The target was a bacterial HTH merR-type domain-containing protein, possibly represented by a single domain.

Target sequence: MTTTPEAATITPSMARQHNLTPGQVAEMFNVNPKTVARWASTGVLPSIRTPGGHRRFREADVVALLNR

Starting antibody Fv, with heavy (HC) and light (LC) chains each numbered sequentially: VH: QVQLVQSGAEVKKPGASVKVSCKASGYTFTSNGIHWVRQAPGQGLEWMGTIFPSVGITNYAQKFQGRVSMTRDTSTSTVYMELSSLRYEDTAVYYCARLVVRVTEGDEIRVLDYLDYWGQGTLVTVSS VL: QSVLTQPASVSGSPGQSITISCTGTSSNIGRYDSVSWYQQHPGKAPKLMIYEVSKRPSGVSSRFSGSKSGNTASLTISGLQAEDEADYYCFSFSRGFIGVFGGGTKLTVL

Structure prediction before any mutation:
């Protein structure tokens, strides 16, 4: 079962807030996109999925991860 | 070789705004964040905020929240810092500096960072 | 006003060693191993001397070393030379992804 902190209730506003792609996040942290995918699947970095199945990330959660 | 070249000195009146540019070269512009740091005459370094050019994400020091805006233009590899409602105490040299981020994933994820290259500085003088 | 405390000045003679302290809290220096040190000569931009507590970038003399214990980081300069006379700043991460500089230390070489 895939879990994210945001999965219980996804609103149109939450969807707009999740505008970062795995590639953009990987670039910010200087890591491989596979690493970002692992962070999403393990719940380290909260994410949602678009109707097409692609992961998206919220700016606030990405900035919080930079603080670790 | 990495370079950050900043725009020239500015003289502004109280209440005006200033926009300082920082053009990056010698690396992939979107691969690093940029910090803005200022230094008032005879004073120490003061962190103002960070921009990540790949996505335009910013994080500002609370002191400057509401008065500072950091933007970028990826087509020219340039970041901008705009400070509004200028006061006399905003007189300072303003620096841009390249942020290096490194992640380690031992027992817990850690994000480490430092400022490896600095621009030459831009003097902004606020006077009547 | 600075969260990180440095002595205002230190001095030493050519050939001696000196140490500059940088004291923070458990929410910055004590929590993160990302302390960096910057040297600034008059009228010049700062230059990175030490990162990640104790690492030296390429081109920085091995006379510069860094360490940390608890909430205090230290920059040690051995074999002091006239060109080491400058201002030195520590920098650390704080909670909320906020950068924090120390107040700076003026090093005088006598």
């Amino acid at each position: 079962m895939t879990t994210t902190p945001e999965a219980a209730t996804i609103t149109p506003s939450m969807a707009r807030q999740h505008n970062l792609t795995p590639g953009q996040v990987a670039e910010m942290f200087n890591v491989n996109p596979k690493t970002v995918a692992r962070w999403a699947s393990t719940g380290v970095l909260p994410s949602i999925r678009t109707p097409g199945g692609h992961r998206r990330f919220r700016e606030a959660d990405v900035v919080a991860l930079l603080n670790r | 070789q990495v370079q950050l070249v900043q725009s020239g000195a500015e003289v502004k009146k109280p209440g005006a705004s200033v926009k300082v540019s920082c053009k990056a070269s010698g690396y992939t512009f979107t691969s690093n964040g940029i910090h803005w740091v200022r230094q008032a005459p005879g004073q120490g370094l003061e962190w103002m905020g960070t921009i990540f050019p790949s996505v335009g994400i910013t994080n500002y020091a609370q002191k400057f929240q509401g008065r500072v805006s950091m933007t970028r233009d990826t087509s020219t590899s340039t970041v901008y810092m705009e400070l509004s409602s200028l006061r006399y105490e905003d007189t300072a040299v303003y620096y841009c500096a390249r942020l290096v981020v490194r992640v380690t994933e031992g027992d817990e994820i850690r994000v480490l960072d430092y400022l490896d290259y600095w621009g030459q500085g831009t003097l902004v003088t606020v006077s009547s | 006003q600075s969260v990180l405390t440095q002595p205002a000045s230190v001095s030493g003679s050519p050939g001696q060693s000196i140490t500059i302290s940088c004291t923070g809290t458990s929410s910055n220096i004590g929590r993160y191993d990302s302390v960096s040190w910057y040297q600034q000569h008059p009228g010049k931009a700062p230059k990175l001397m030490i990162y990640e507590v104790s690492k030296r970038p390429s081109g920085v003399s091995s006379r510069f070393s860094g360490s940390k214990s608890g909430n205090t980081a230290s920059l040690t300069i051995s074999g002091l030379q006239a060109e080491d006379e400058a201002d030195y700043y520590c920098f650390s991460f704080s909670r909320g992804f906020i950068g924090v500089f120390g107040g700076g230390t003026k090093l005088t070489v006598l």

All structures and outcomes were computed, and none was tested by experiment.

## Mutant 1: HC position 30

HC p.Thr30Asn replaced a CDR-H1 threonine that hydrogen-bonded to target Glu27. The mutant scored level with the starting design, which remained the running best. Asparagine only grazed Glu27, suggesting that the original bond contributed little.

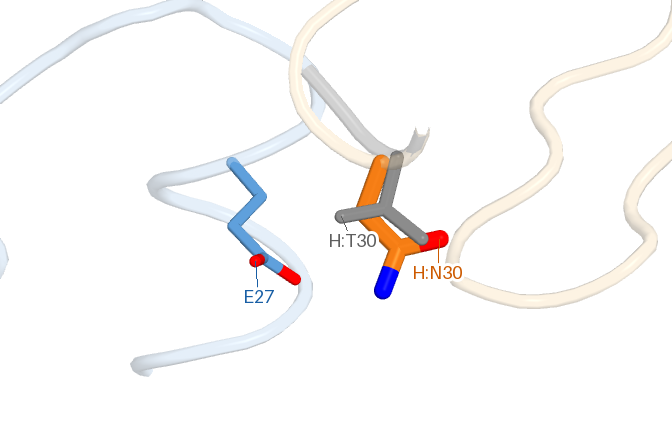
HC p.Thr30Asn beside target Glu27, with the old side chain in gray, the new in orange and target residues in blue. The close-ups each come from a single predicted structure, whose polar contacts are dashed; the text follows the consensus of the predictions, so the two can differ.

## Mutant 2: HC position 52

HC p.Phe52Leu removed a CDR-H2 ring that lay against target Met28 and Leu66. The modelled interface deteriorated sharply. Leucine kept Met28 but lost Leu66, probably because it was too small to span both hydrophobic side chains.

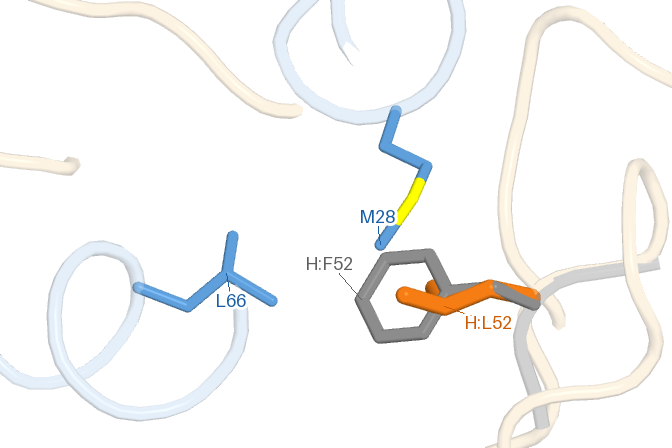
HC p.Phe52Leu with target Met28 and Leu66.

## Mutant 3: CDR-H2, CDR-H3 and CDR-L3

This mutant combined HC p.Ser54Asn, HC p.Ile57Leu, HC p.Asp113Gln and LC p.Ser94Thr. In CDR-H2, Ser54 had rested against target Glu27, and Ile57 against target Leu20, Met28 and Glu59. Asp113 in CDR-H3 had no stable partner, while Ser94 in CDR-L3 brushed target Asn67.

The calculation favored the combination, which became the running best. HC Asn54 hydrogen-bonded to Glu27 and the target's Gln24 backbone, HC Leu57 lay against Glu59 and target Val63, and HC Gln113 bonded to the target's Leu66 backbone. LC Thr94 remained marginal, but LC Phe97 gained Val63. The new amides, both able to donate hydrogen bonds, plausibly helped, although no single mutation could be credited.

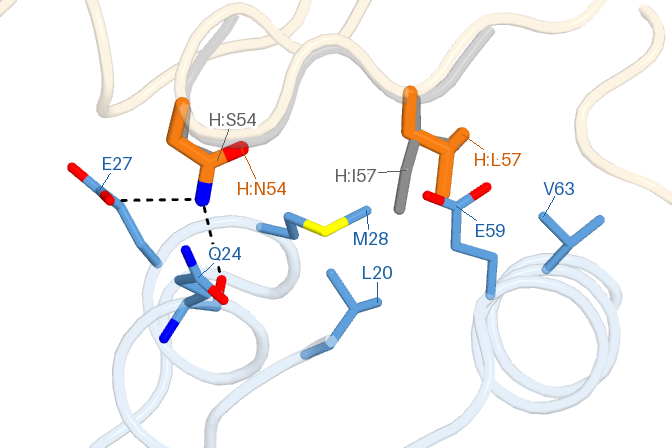
HC p.Ile57Leu and HC p.Ser54Asn with target Leu20, Gln24, Glu27, Met28, Glu59 and Val63.

## Mutant 4: the HC loops

HC p.Thr30Arg, p.Phe52Tyr, p.Leu57His and p.Val101His were introduced together. The original residues had contacted, respectively, target Glu27, Met28 and Leu66, Glu59 and Val63, and Phe29. The mutant ranked far worse than the running best. No reliable binding geometry emerged, so its contacts could not be interpreted. Adding polar groups at several hydrophobic contacts may have been responsible.

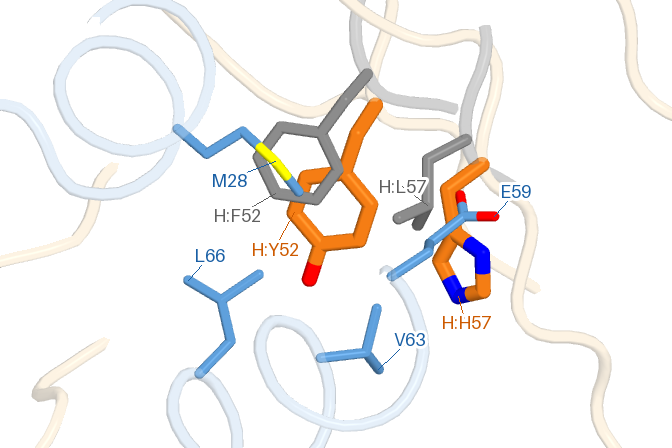
HC p.Leu57His and HC p.Phe52Tyr with target Met28, Glu59, Val63 and Leu66.

## Mutant 5: HC position 103

HC p.Val103Leu lengthened a CDR-H3 side chain nestled among target Phe29, Val31 and Trp39. The change was expected to reduce affinity substantially. Leucine lost Val31, the salt bridge from HC Glu105 to target Arg38 disappeared, and HC Val111 parted from target Arg68. The site seemed to require valine's compact shape, with a longer residue disturbing the surrounding loop.

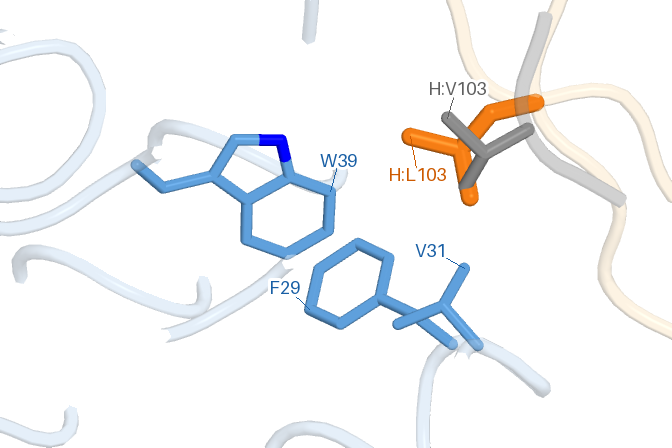
HC p.Val103Leu with target Phe29, Val31 and Trp39.

## Mutant 6: LC position 96

LC p.Gly96Thr added a side chain where CDR-L3 passed lightly over target Val63 and Asn67. The ranking was essentially unchanged, and the mutation was not retained. Threonine found no lasting partner, LC Tyr32 lost its bond to the Asn67 backbone, and LC Phe97 lost Val63 and target Leu66. The contacts did not explain why these losses were tolerated.

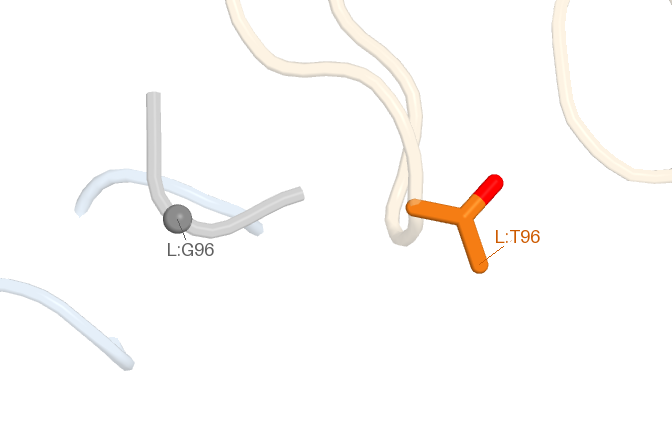
LC p.Gly96Thr, with the old binder superimposed on the new pose and no target residue near enough to draw.

## Mutant 7: HC position 54

HC p.Asn54Glu replaced the amide that bonded to target Glu27 and the Gln24 backbone. This mutant scored far below the running best. Glutamate still touched both residues but bonded to neither, and HC Thr30 also lost its bond to Glu27. The likely cause was the replacement of a hydrogen-bond donor by a negative charge beside the target's own carboxylate.

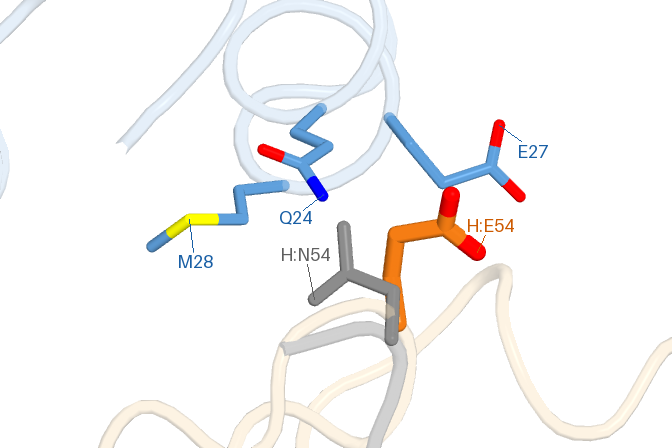
HC p.Asn54Glu with target Gln24, Glu27 and Met28.

## Mutant 8: HC position 112

HC p.Leu112Arg altered a CDR-H3 residue with no persistent target contact. The modelled interface improved, and the mutant became the running best. Arginine made no persistent contact either, but HC Val101 now reached target Leu66. An indirect effect on loop conformation was possible, though the contacts did not establish one.

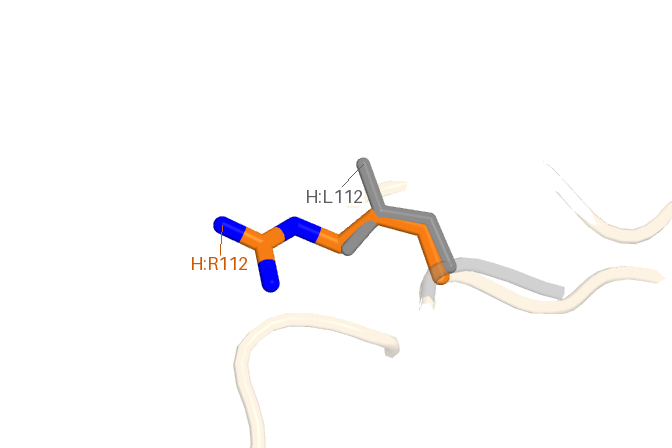
HC p.Leu112Arg, with no target residue near enough to draw.

## Mutant 9: HC position 57

HC p.Leu57Arg placed a positive charge where leucine had met target Glu59 and Val63. The calculation strongly disfavored it. Arginine formed a salt bridge with Glu59, bonded to target Asn19 and touched target Leu20, but abandoned Val63. Backbone bonds appeared from HC Asn54 to target Glu27 and from LC Gly96 to target Asn67. However, HC Thr30 lost its bond to Glu27, HC Asn54 its bond to the target's Gln24 backbone, and HC Val55 its contact with Leu20. The salt bridge apparently could not compensate for lost hydrophobic contact and rearranged neighbors.

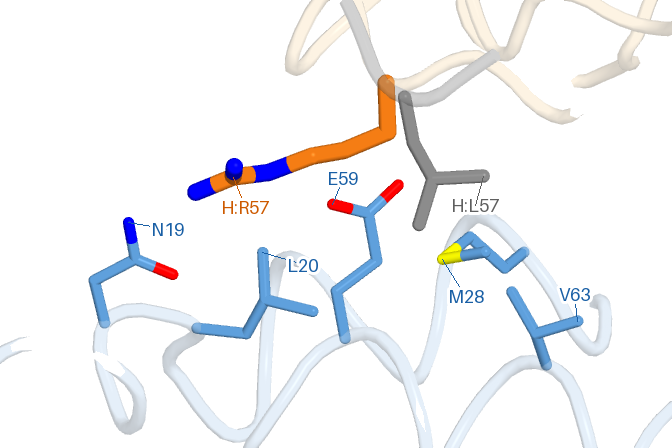
HC p.Leu57Arg with target Asn19, Leu20, Met28, Glu59 and Val63.

## Mutant 10: HC position 52

HC p.Phe52Met exchanged the ring spanning target Met28 and Leu66 for a flexible chain. The mutant ranked worse than the running best. Like leucine, methionine retained only Met28. Although LC Gly96 gained a backbone bond to target Asn67, HC Asn54, Leu57 and Val101 lost close contact with target Glu27, Val63 and Leu66, respectively. Hydrophobicity alone seemed insufficient without the ring's breadth and rigidity.

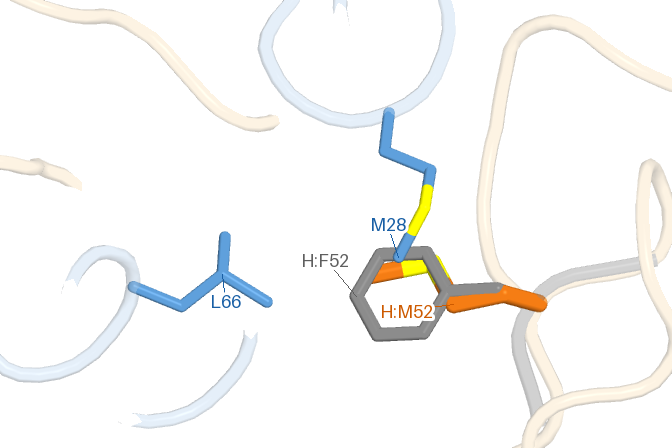
HC p.Phe52Met with target Met28 and Leu66.

## Mutant 11: HC position 57

HC p.Leu57Ala shortened the side chain lying against target Glu59 and Val63. Predicted affinity was greatly reduced. Alanine still touched Glu59 but fell short of Val63. Arginine had lost the same partner, suggesting that hydrophobic contact with Val63 was an important part of leucine's contribution.

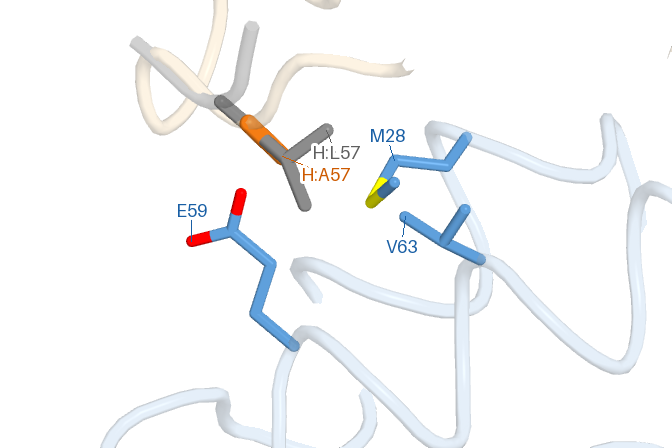
HC p.Leu57Ala with target Met28, Glu59 and Val63.

## Mutant 12: LC position 97

LC p.Phe97Tyr added a hydroxyl to the CDR-L3 ring that covered target Val63 and Leu66. The mutant scored above the running best and replaced it. Tyrosine kept both contacts and also lay against target Asn67, to which the backbones of LC Tyr97 and Gly96 now hydrogen-bonded. Because these bonds came from the main chain, the benefit probably arose from better seating of the loop.

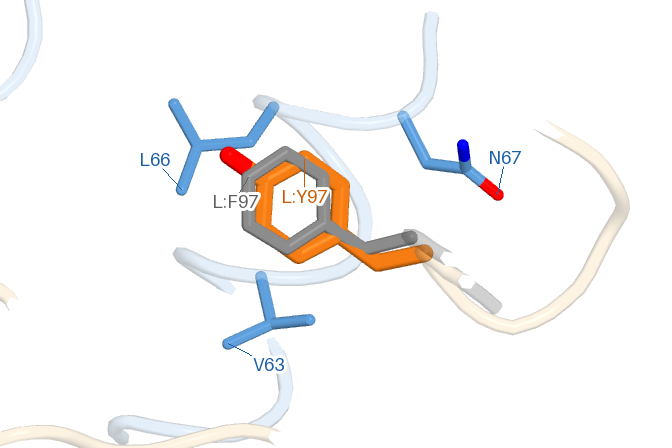
LC p.Phe97Tyr with target Val63, Leu66 and Asn67.

## Mutant 13: CDR-H1, CDR-H3 and CDR-L1

HC p.Ser31Lys, HC p.Val101Met, HC p.Ile109Tyr and LC p.Tyr32Ser were combined. Ser31 had skimmed target Glu27, Val101 had contacted target Phe29 and Leu66, and Ile109 target Trp39 and Val44. Tyr32 had lain against target Asn67 and Arg68, bonding to the side chain and backbone of Asn67.

The modelled interface deteriorated markedly. HC Lys31 stayed peripheral and HC Met101 kept valine's partners. HC Tyr109 retained Trp39 but traded Val44 for Arg68 and target Leu65, bonding to the latter's backbone. LC Ser32 disengaged, the LC Gly96 and Tyr97 backbones released Asn67, and HC Val111 lost Leu66. Weakened contact around Asn67 was a plausible cause, but no mutation was isolated.

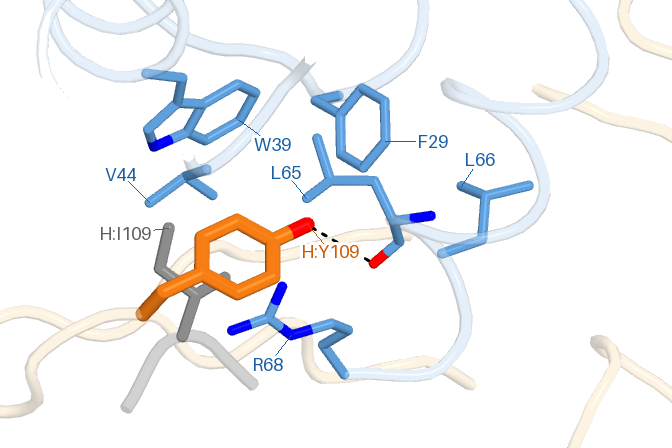
HC p.Ile109Tyr with target Phe29, Trp39, Val44, Leu65, Leu66 and Arg68.

## Mutant 14: HC position 52

HC p.Phe52Tyr, now made alone, hydroxylated the ring contacting target Met28 and Leu66. It ranked far below the running best. Both contacts survived, but LC Tyr32, Thr94 and Gly96 lost hydrogen bonds to target Asn67. The hydroxyl may have fitted poorly in this nonpolar site and shifted the light chain against the target. Together with the leucine and methionine results, this pointed to a need for an unsubstituted aromatic ring.

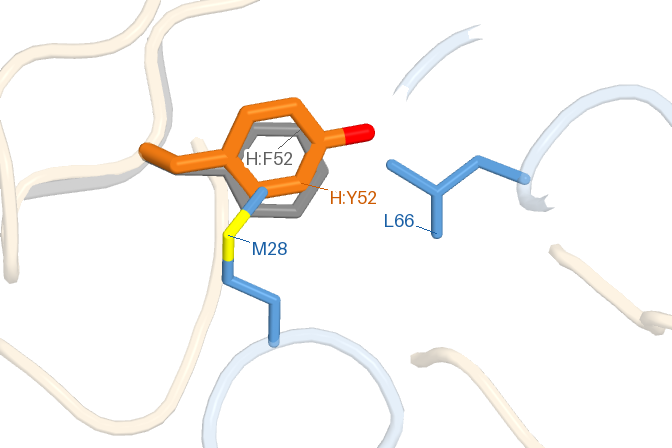
HC p.Phe52Tyr with target Met28 and Leu66.

## Mutant 15: HC position 101

HC p.Val101Gly removed the CDR-H3 side chain that touched target Phe29 and Leu66. The mutant was heavily disfavored by the calculation. Glycine lost both contacts and instead formed a backbone bond to target Asn30. HC Gln113 released the Leu66 backbone, and LC Tyr32 loosened its hold on target Asn67. Valine probably both filled hydrophobic space and restrained the loop, neither of which glycine could do.

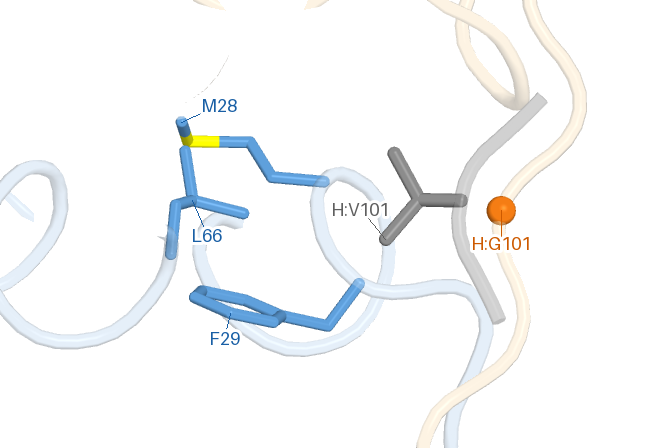
HC p.Val101Gly with target Met28, Phe29 and Leu66.

## Mutant 16: CDR-H2, CDR-H3 and CDR-L3

This mutant carried HC p.Phe52Tyr, HC p.Arg110Asn, HC p.Gln113Glu and LC p.Tyr97Ser. Phe52 had contacted target Met28 and Leu66, Arg110 had grazed target Arg68, and Gln113 had bonded to the Leu66 backbone. Tyr97 had covered target Val63, Leu66 and Asn67, with a backbone bond to the last.

The combination scored well below the running best. HC Tyr52 kept its partners and HC Asn110 had none, while HC Glu113 and LC Ser97 only brushed Leu66 and Asn67, respectively. LC Tyr32 left Asn67 for a bond to the Arg68 backbone. Losing an amide donor and an aromatic ring may have contributed, but HC p.Phe52Tyr alone had already caused a large decline.

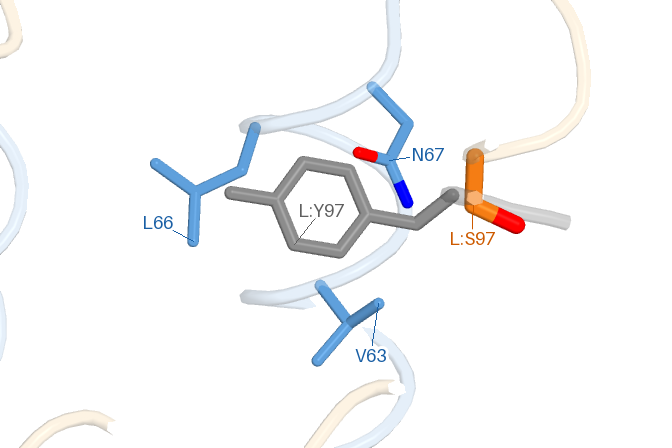
LC p.Tyr97Ser with target Val63, Leu66 and Asn67.

## Mutant 17: CDR-H1, CDR-H2 and CDR-L3

HC p.Thr30Ser, HC p.Ser31Leu, HC p.Asn54Ser and LC p.Thr94Arg were made together. Thr30 and Asn54 had bonded to target Glu27, which Ser31 skimmed. Asn54 had also bonded to the target's Gln24 backbone, and the Thr94 backbone to target Asn67.

The mutations were expected to reduce affinity and were not retained. HC Leu31 settled against Glu27, but HC Ser30 and Ser54 only grazed it, with Ser54 also brushing target Met28. LC Arg94 made slight contact with Asn67, and LC Tyr32 lost its bond to that side chain. The thinner hydrogen bonding at both sites offered a likely explanation, without singling out any mutation.

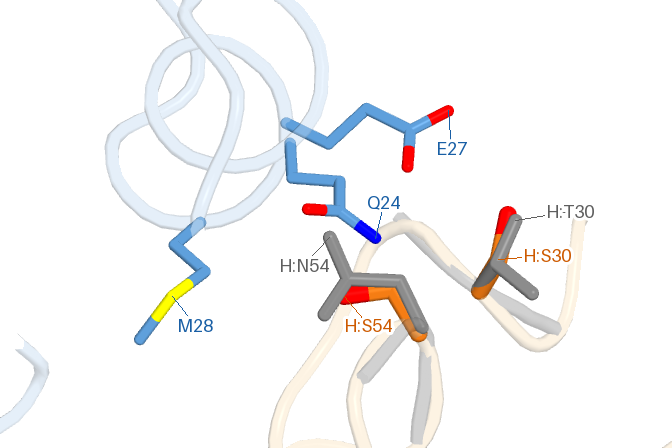
HC p.Asn54Ser and HC p.Thr30Ser with target Gln24, Glu27 and Met28.

## The final design and the target's preferences

Mutant 12 was the best design overall, ranking far better than the start with a confidently predicted interface. It carried HC p.Ser54Asn, p.Ile57Leu, p.Leu112Arg and p.Asp113Gln, together with LC p.Ser94Thr and p.Phe97Tyr.

Final sequence: VH: QVQLVQSGAEVKKPGASVKVSCKASGYTFTSNGIHWVRQAPGQGLEWMGTIFPNVGLTNYAQKFQGRVSMTRDTSTSTVYMELSSLRYEDTAVYYCARLVVRVTEGDEIRVRQYLDYWGQGTLVTVSS VL: QSVLTQPASVSGSPGQSITISCTGTSSNIGRYDSVSWYQQHPGKAPKLMIYEVSKRPSGVSSRFSGSKSGNTASLTISGLQAEDEADYYCFSFTRGYIGVFGGGTKLTVL

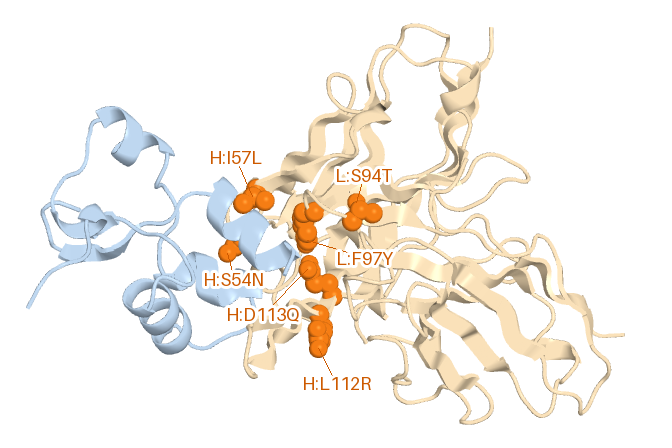
The final complex, with the target in pale blue, the binder in pale orange and side chains differing from the start as orange spheres.

The predictions favored closely fitted nonpolar side chains over the target's hydrophobic surface: phenylalanine at HC 52 against Met28 and Leu66, leucine at HC 57 against Val63, and valines at HC 101 and 103 around Phe29. HC Val55, Ile109 and Val111 extended this surface, and HC Glu105 paired with target Arg38, although none was varied alone.

At the polar margins, the preferred design used neutral donors, with HC Asn54 facing target Gln24 and Glu27, and HC Gln113 facing the Leu66 backbone. Target Asn67 was held by LC Tyr32 and the CDR-L3 backbone, with tyrosine favored over phenylalanine at LC 97. Arginine was favored over leucine at HC 112 without direct contact, while HC 30 and LC 96 each tolerated a substitution.

The calculations argued against a negative charge beside target Glu27, an aliphatic chain or added hydroxyl at HC 52, a larger residue at HC 103, and truncation at HC 57 or 101. They also disfavored trading hydrophobic contact at HC 57 for a salt bridge.